# A helical minibinder on the surface of toxin CbtA

The patch of the bacterial toxin CbtA that this binder covers is built from two stretches of the target chain, each partly helix and partly loop. It offers leucine, valine and tyrosine side chains to pack against, backbone groups available for hydrogen bonding, and some acidic side chains. The binder is a 63-residue miniprotein that lays its third helix across this surface.

Target sequence: MQTLPLTPQRTASSCPSPVEIWQKMLTHLLEQHYGLTLSDTPFSNEITIREHIDAGISLSDAVNFLVEKYELVRTDQPGFTTMEQSPFITPIDILRARQATGLMKRCGYKVVSDITRGKMSRLDQHH

Starting binder sequence: SLYEELRRLFERIKRRYQTNSPRLVRLFEDFARRASATEDPEEAKRLLRRFANRAVAEADRAQ

Predicted structure:
């Protein structure tokens, strides 16, 4: 972490990097819907996140891969999965996560939407 | 009982992943303590779901 370590920079609102956007979104989605932390998953590794972004993988697809691999169940709607309801992240979950994380206020809607939907050009991510 | 359901799930995960890491054991013990305080059937279901997800993730990491 290369921030001013103990002095919060709350007034300097810059747009987080695409990796940081994924970290914040994944943290919210995993904790809210599955009771997991980022460190419980391969996405604790920033390189893994970078590879998904570069491959154009949407955030929902990334989470839903984990849901399938680990056979995760939803924890925030306890009757949801027992009534043949999908354990997967939905577009509504993504919209709510964008709002709850506050990322759109820092980066604007288009940047956050593009990064989380896998629409960011590979060149745009670096340049 | 909720404790017995947690215990059966814990043993199943240990067998499936061939692991008994200290982290996994501590996770089970924490949830067992929570189970002793749980009287609401819906909360019991949520507790089991949270344990299932956490235990699988922890067992996978131990590999």
């Amino acid at each position: 972490m290369q921030t001013l370590p103990l002095t919060p920079q709350r007034t300097a609102s810059s747009c987080p990097s695409p990796v940081e956007i994924w970290q914040k979104m994944l943290t919210h989605l995993l904790e809210q819907h599955y009771g997991l932390t980022l460190s419980d998953t391969p996405f604790s590794n920033e390189i893994t996140i970078r590879e998904h972004i570069d491959a154009g993988i949407s955030l929902s697809d990334a989470v839903n891969f984990l849901v399938e691999k680990y056979e995760l169940v939803r924890t925030d709607q306890p009757g949801f999965t027992t009534m043949e309801q999908s354990p997967f992240i939905t577009p509504i979950d993504i919209l709510r996560a964008r709002q709850a994380t506050g990322l759109m206020k820092r980066c604007g809607y288009k940047v956050v939407s593009d990064i989380t939907r896998g629409k960011m050009s590979r060149l745009d991510q670096h340049h | 009982s909720l404790y017995e359901e947690l215990r059966r799930l814990f043993e199943r995960i240990k067998r499936r992943y061939q692991t008994n890491s200290p982290r996994l054991v501590r996770l089970f013990e924490d949830f067992a303590r929570r189970a002793s305080a749980t009287e609401d059937p819906e909360e019991a279901k949520r507790l089991l779901r949270r344990f299932a997800n956490r235990a699988v993730a922890e067992a996978d990491r131990a590999q």

All structures and binding outcomes described here come from computation, not from measurement.

One target stretch runs from Y34 to T41, the other from L66 to T81. In the starting design, binder N53 bridges them, hydrogen bonding to the backbone of target Y34 and V73 while resting against L36 and L72. A turn earlier, binder R49 and R50 lie against target V73 and T75, respectively. Farther along, binder V56 and D60 meet target Y70, and binder R54, A57 and R61 gather around target D40, the arginines forming salt bridges with it.

Each mutant is made from the best design so far, the incumbent, and is compared with it.

## The middle of helix 3 and its neighboring arginines

The predicted effect of N53->M on binding is severely detrimental. The binder's asparagine ends in an amide that can both donate and accept hydrogen bonds, which suits the backbone of target Y34 and V73. Methionine could in principle pack against the nearby leucines, but it has no comparable polar group. The mutant cannot be placed reliably on the target, so blaming the missing hydrogen bonds is an inference.

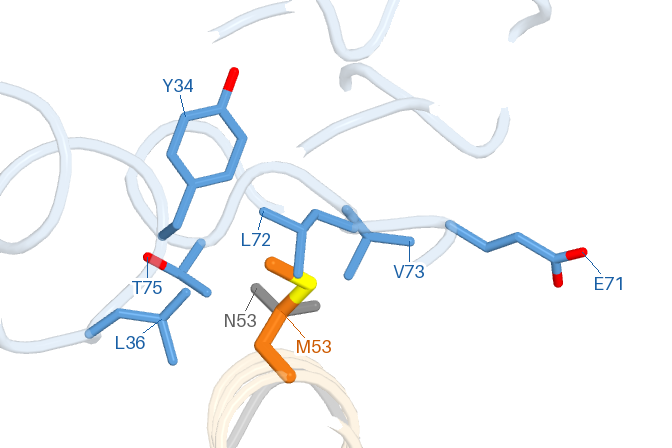
Binder swap N53->M laid onto the earlier design's pose, with the old side chain in gray, the new one in orange, and target residues including Y34, L36, L72 and V73 in blue. These views use one predicted model apiece and draw its polar contacts as dashes; the description keeps to bonds found in a majority of the models.

N53->Y is predicted to be highly unfavorable for binding. Tyrosine can form hydrogen bonds, but its hydroxyl sits at the far end of a large ring, well beyond where the asparagine amide meets the target backbone. No trustworthy bound arrangement emerges. A polar group probably helps here only if it is held at a suitable distance.

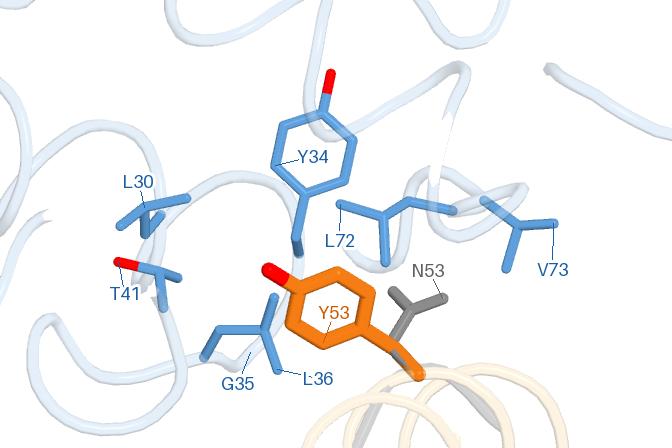
Binder swap N53->Y laid onto the earlier design's pose, with target Y34, G35, L36, L72 and V73.

Together, R46->M and R50->T seem to diminish modelled affinity sharply. In the incumbent, binder R46 only grazes target T75, while R50 rests against it. The swaps remove two positive charges and put a short, beta-branched threonine, which helices tend to disfavor, into the binding helix. Either change might matter, but the mutant's placement is uncertain and this pairing cannot separate them. The starting design remains the incumbent.

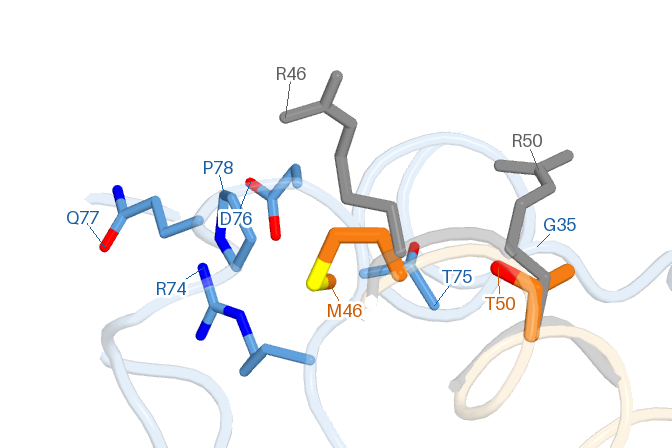
Binder swaps R46->M and R50->T laid onto the earlier design's pose, with target G35 and R74 through P78.

## Helix 1, away from the contact surface

The L6->G mutant's predicted binding to the target far outperforms the incumbent's. Binder position 6 lies in helix 1, and neither leucine nor glycine there keeps any contact with the target. The differences appear on helix 3: binder A57 now touches target Y70, binder D60 gains a salt bridge to target K69, and binder R50 leaves target T75.

Removing a leucine may let the helices settle differently, but the contacts do not really explain so large a gain, especially as glycine usually destabilizes a helix. G6 is carried forward in the new incumbent.

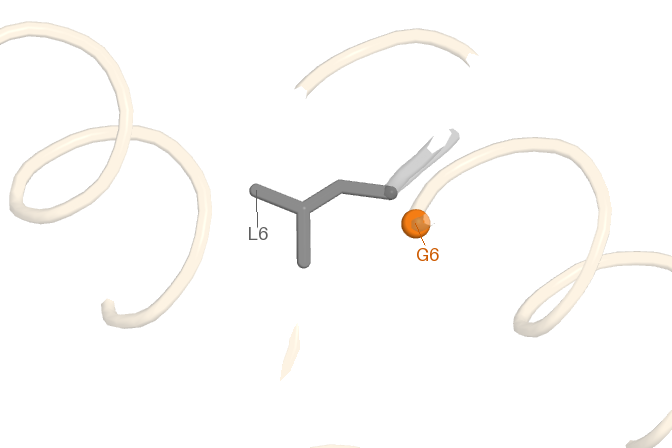
Binder swap L6->G, with no target residue near enough to be drawn.

## The surface around target V73 and L36

Computed for N53->Y, now alongside G6: much weaker binding to the target. Binder N53 holds the backbone of target Y34 and V73 just as it does in the starting design, and tyrosine again leaves the binder without a dependable position. The improvement from helix 1 apparently does not make this site more forgiving.

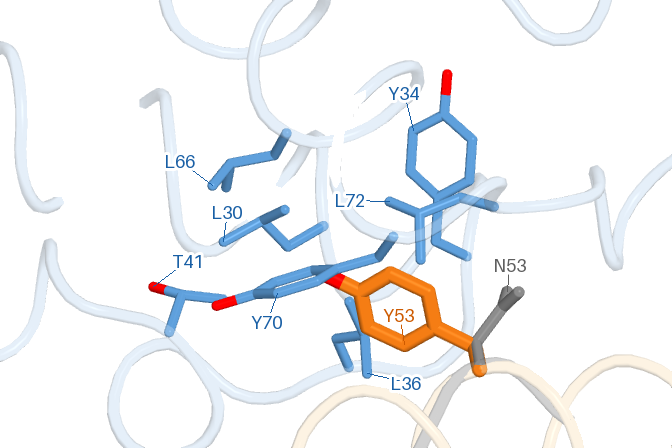
Binder swap N53->Y laid onto the earlier design's pose, with target Y34, L36, L66, Y70 and L72.

The modelled effect of R49->W on binding is strongly detrimental. In this incumbent, binder R49 lies along target V73 and T75 and hydrogen bonds to Q77 and to the backbone of R74. Tryptophan keeps the V73 contact and reaches target F80 and T81, but gives up T75 and the hydrogen bonds. Arginine combines a flexible, nonpolar stem with a tip rich in hydrogen bond donors, and this target loop appears to suit that combination better than a broad, rigid ring.

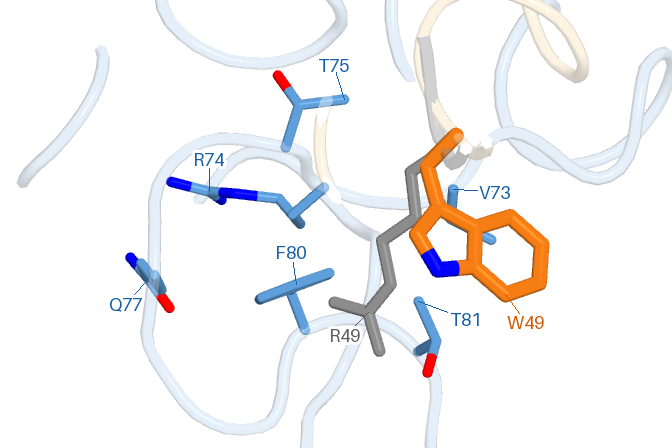
Binder swap R49->W, with target V73, R74, T75, Q77, F80 and T81.

The pair N53->F and D60->V is expected to be very unfavorable for binding. Phenylalanine has no way to reproduce the hydrogen bonds of binder N53. Valine cannot keep the salt bridge that binder D60 makes to target K69 while resting on Y70. The mutant has no well-defined binding position. Earlier results suggest that losing N53 could be enough, although the share due to each swap is unknown.

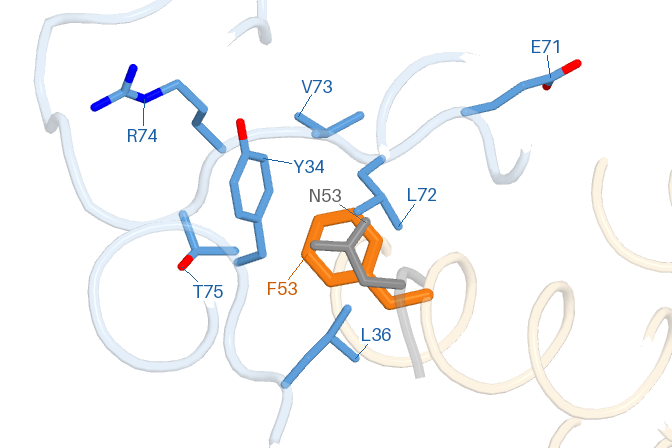
Binder swap N53->F, with target Y34, L36 and E71 through T75.

N53->V seems to diminish predicted affinity greatly. Valine is close to asparagine in size, yet this mutant also fails to settle convincingly on the target. Excess bulk is therefore unlikely to be the whole story. What the replacements so far share is the absence of a short amide that can meet the backbone of target Y34 and V73.

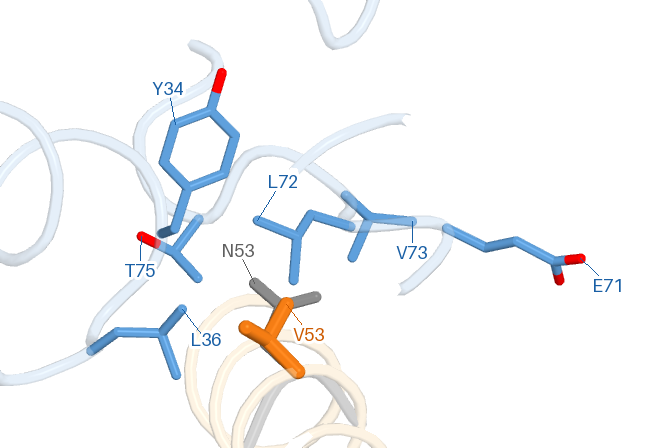
Binder swap N53->V laid onto the earlier design's pose, with target Y34, L36, L72 and V73.

With L47->F and R54->K, the mutant's computed binding roughly parallels the incumbent's. Binder position 47 makes no lasting target contact with either side chain. At binder position 54, lysine does what arginine does, lying against target L36 and forming a salt bridge with D40. A long stem ending in a positive charge appears sufficient for that job. Neither swap is kept.

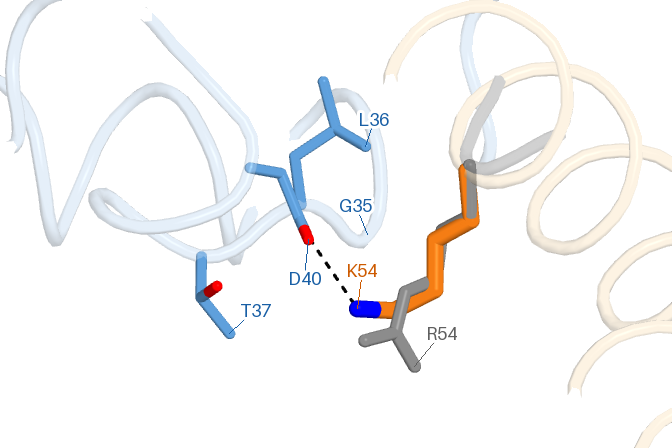
Binder swap R54->K, with target G35, L36, T37 and D40.

## Along helix 3, from target G79 to Y70

Computed for K45->R with A52->M: tighter binding to the target. Binder K45 only brushes target G79, whereas arginine settles against it. Binder A52 has no consistent contact, whereas the longer methionine reaches target V73, adding nonpolar packing right beside N53. Both changes are plausible sources of the gain, and this mutant alone cannot credit either one. Both pass into the new incumbent.

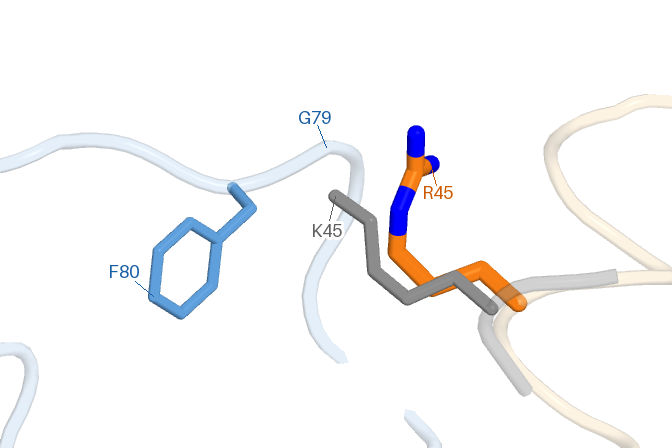
Binder swap K45->R, with target G79 and F80.

The predicted effect of N53->E with A57->E is heavily detrimental. Glutamate at binder position 53 is longer than asparagine and, when charged, cannot donate a hydrogen bond to the target backbone. At binder position 57, it replaces a methyl group touching target Y70 with a negative charge near target D40. Lost hydrogen bonding and charge repulsion are both reasonable suspects, but there is no reliable bound structure in which to check them.

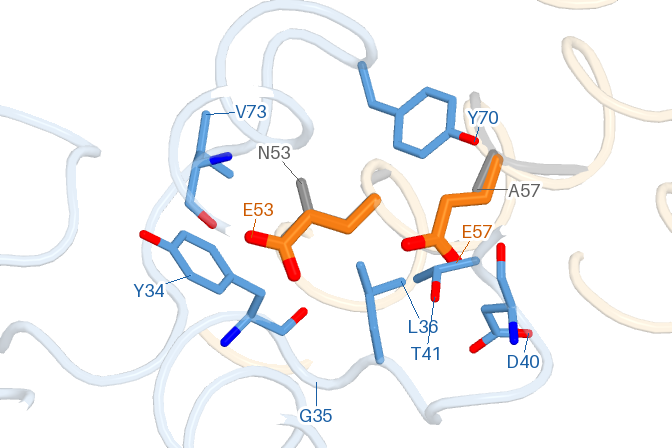
Binder swaps N53->E and A57->E laid onto the earlier design's pose, with target Y34, L36, D40, Y70 and V73.

A57->L is predicted to be favorable for binding. Where the binder's alanine touches only target Y70, leucine spans Y70 and L36, linking the two stretches of the target surface. It probably fills nonpolar space that alanine leaves open. Nearby, binder D60 trades its salt bridge with target K69 for a hydrogen bond to Y70. L57 joins G6, R45 and M52 in the incumbent.

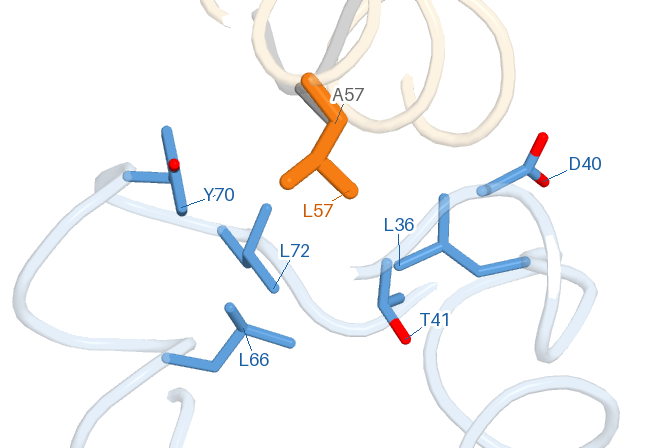
Binder swap A57->L, with target L36, D40, T41, L66, Y70 and L72.

## The edges of the interface and a binder loop

R46->M seems to leave modelled affinity about intact. Methionine makes fuller contact with target T75 than the binder's arginine does, while elsewhere a salt bridge between binder R16 and target E71 disappears. These changes may offset each other, and the swap is not kept. The result also casts suspicion on R50->T in the earlier pair, though the binder has changed since then.

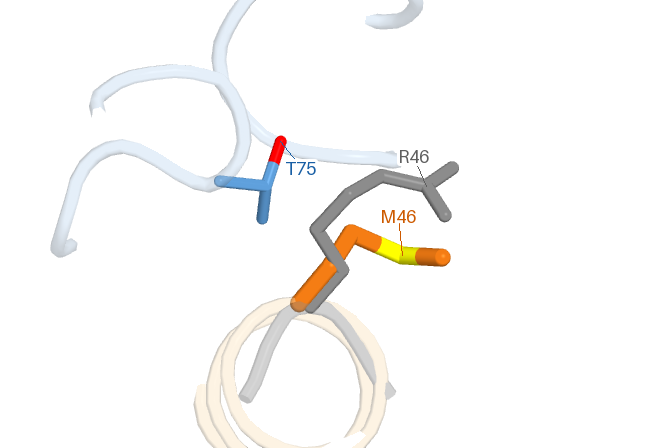
Binder swap R46->M, with target T75.

The R45->K mutant's predicted binding is about level with the incumbent's. Binder R45 rests on target G79 and hydrogen bonds to its backbone. Lysine lies against target F80 instead, and binder R49 loses its hydrogen bond to the backbone of target R74. Since this reverses half of an earlier double swap at little apparent cost, A52->M becomes the likelier source of that gain. R45 stays.

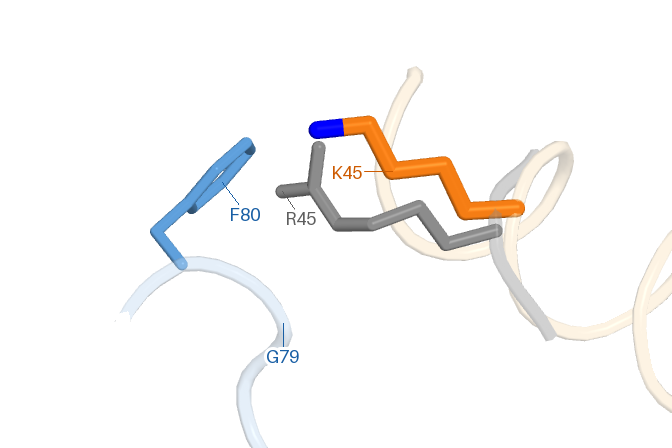
Binder swap R45->K, with target G79 and F80.

Computed for D60->L: weaker binding to the target. Leucine still leans on target Y70 but cannot hydrogen bond to it as binder D60 does. Farther away, the salt bridge from binder R16 to target E71 and the hydrogen bond from binder R49 to target R74 also go. Tyrosine has both a nonpolar ring and a polar hydroxyl, which may be why leucine suits binder position 57 while position 60 does better with a polar partner for the same residue.

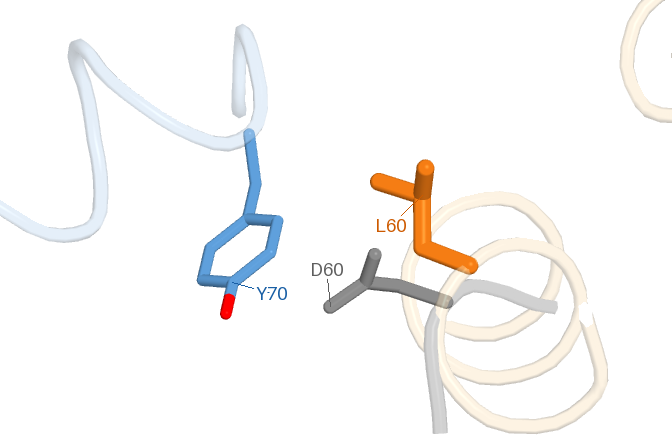
Binder swap D60->L, with target Y70.

The expected effect of T19->V on binding is essentially neutral. This binder residue sits in the loop after helix 1, where neither threonine nor the similarly shaped valine stays in touch with the target. Exchanging a hydroxyl for a methyl group there offers the interface nothing evident, and T19 is retained.

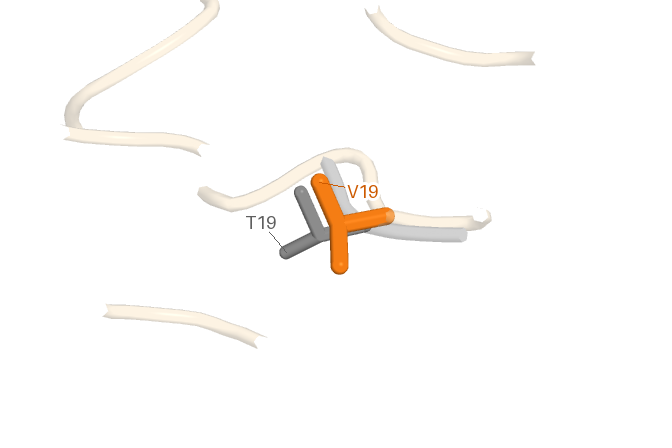
Binder swap T19->V, with no target residue near enough to be drawn.

## Backbone contacts with the target

R45->Q is predicted to be about neutral for binding. Glutamine gives up both the packing and the backbone hydrogen bond that binder R45 makes at target G79, and it finds no stable replacement. With arginine, lysine and glutamine all faring similarly, this peripheral contact appears to contribute little. A hydrogen bond seen in a model is not necessarily one that the complex depends on. The incumbent is unchanged.

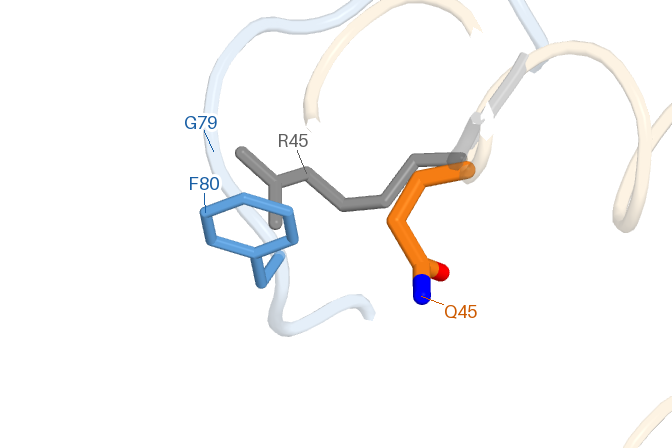
Binder swap R45->Q, with target G79 and F80.

N53->D seems to diminish computed affinity drastically. The binder adopts a different pose, in which D53 has no persistent target contact, so the hydrogen bonds to target Y34 and V73 and the packing against L36 and L72 are gone. Aspartate has almost the same shape as asparagine, but replaces the amide's donor group with a charged oxygen. This is the clearest sign that the site needs a neutral group able to both donate and accept, and the swap is rejected.

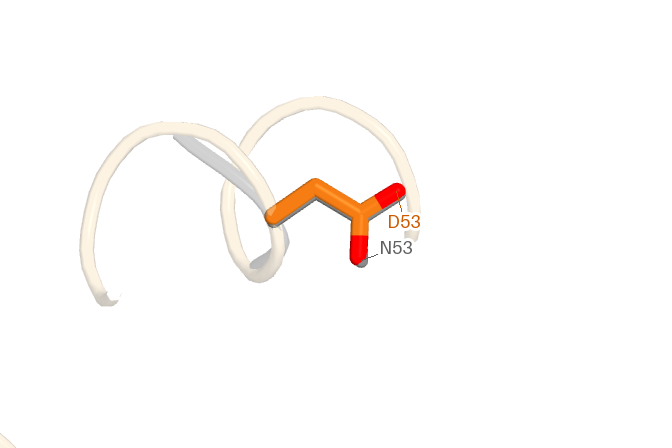
Binder swap N53->D, with the old binder laid onto the new pose and no target residue near enough to be drawn.

## What this surface of CbtA wants from a binder

The best design of the series carries L6->G, K45->R, A52->M and A57->L. Its predicted binding is far better than that of the starting design, and its interface is modelled with confidence.

Final binder sequence: SLYEEGRRLFERIKRRYQTNSPRLVRLFEDFARRASATEDPEEARRLLRRFMNRAVLEADRAQ

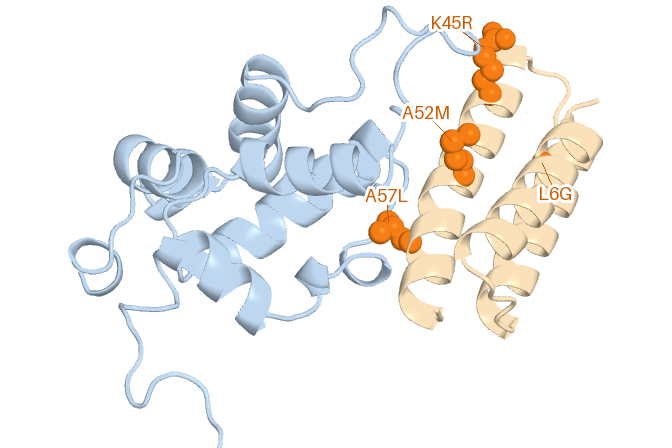
The whole final complex, with the target in pale blue, the binder in pale orange, and the side chains that differ from the start as orange spheres.

Above all, the predictions favor asparagine at binder position 53, bonded to the backbone of target Y34 and V73. Every mutant that replaces it fares far worse, whether the substitute is aliphatic, aromatic or acidic. Around that polar center they favor nonpolar packing: leucine at binder position 57 against target L36 and Y70, and probably methionine at 52 against target V73. Binder V56 also lies on Y70, though it is never varied.

On the flanks, the predictions favor side chains that both pack and make polar contacts. These are arginine at binder position 49 along target V73 to T75, and aspartate at 60 beside target Y70. At binder position 54, either arginine or lysine can pair with target D40. In the final model, binder R16 and R23 add salt bridges to target E71 and D40, respectively, but neither is tested directly. Binder positions 19, 45, 46 and 47 each tolerate substitution, and glycine at 6 is strongly favored for reasons the contacts leave unclear.

The changes to avoid, on these predictions, are any replacement of binder N53, tryptophan at 49 and leucine at 60. Threonine at 50, glutamate at 57 and valine at 60 are also suspect, although each appears only in a double swap. Added nonpolar bulk seems to pay where it extends a small side chain toward nonpolar target surface, and to cost where it displaces the hydrogen bonds of binder R49, N53 or D60.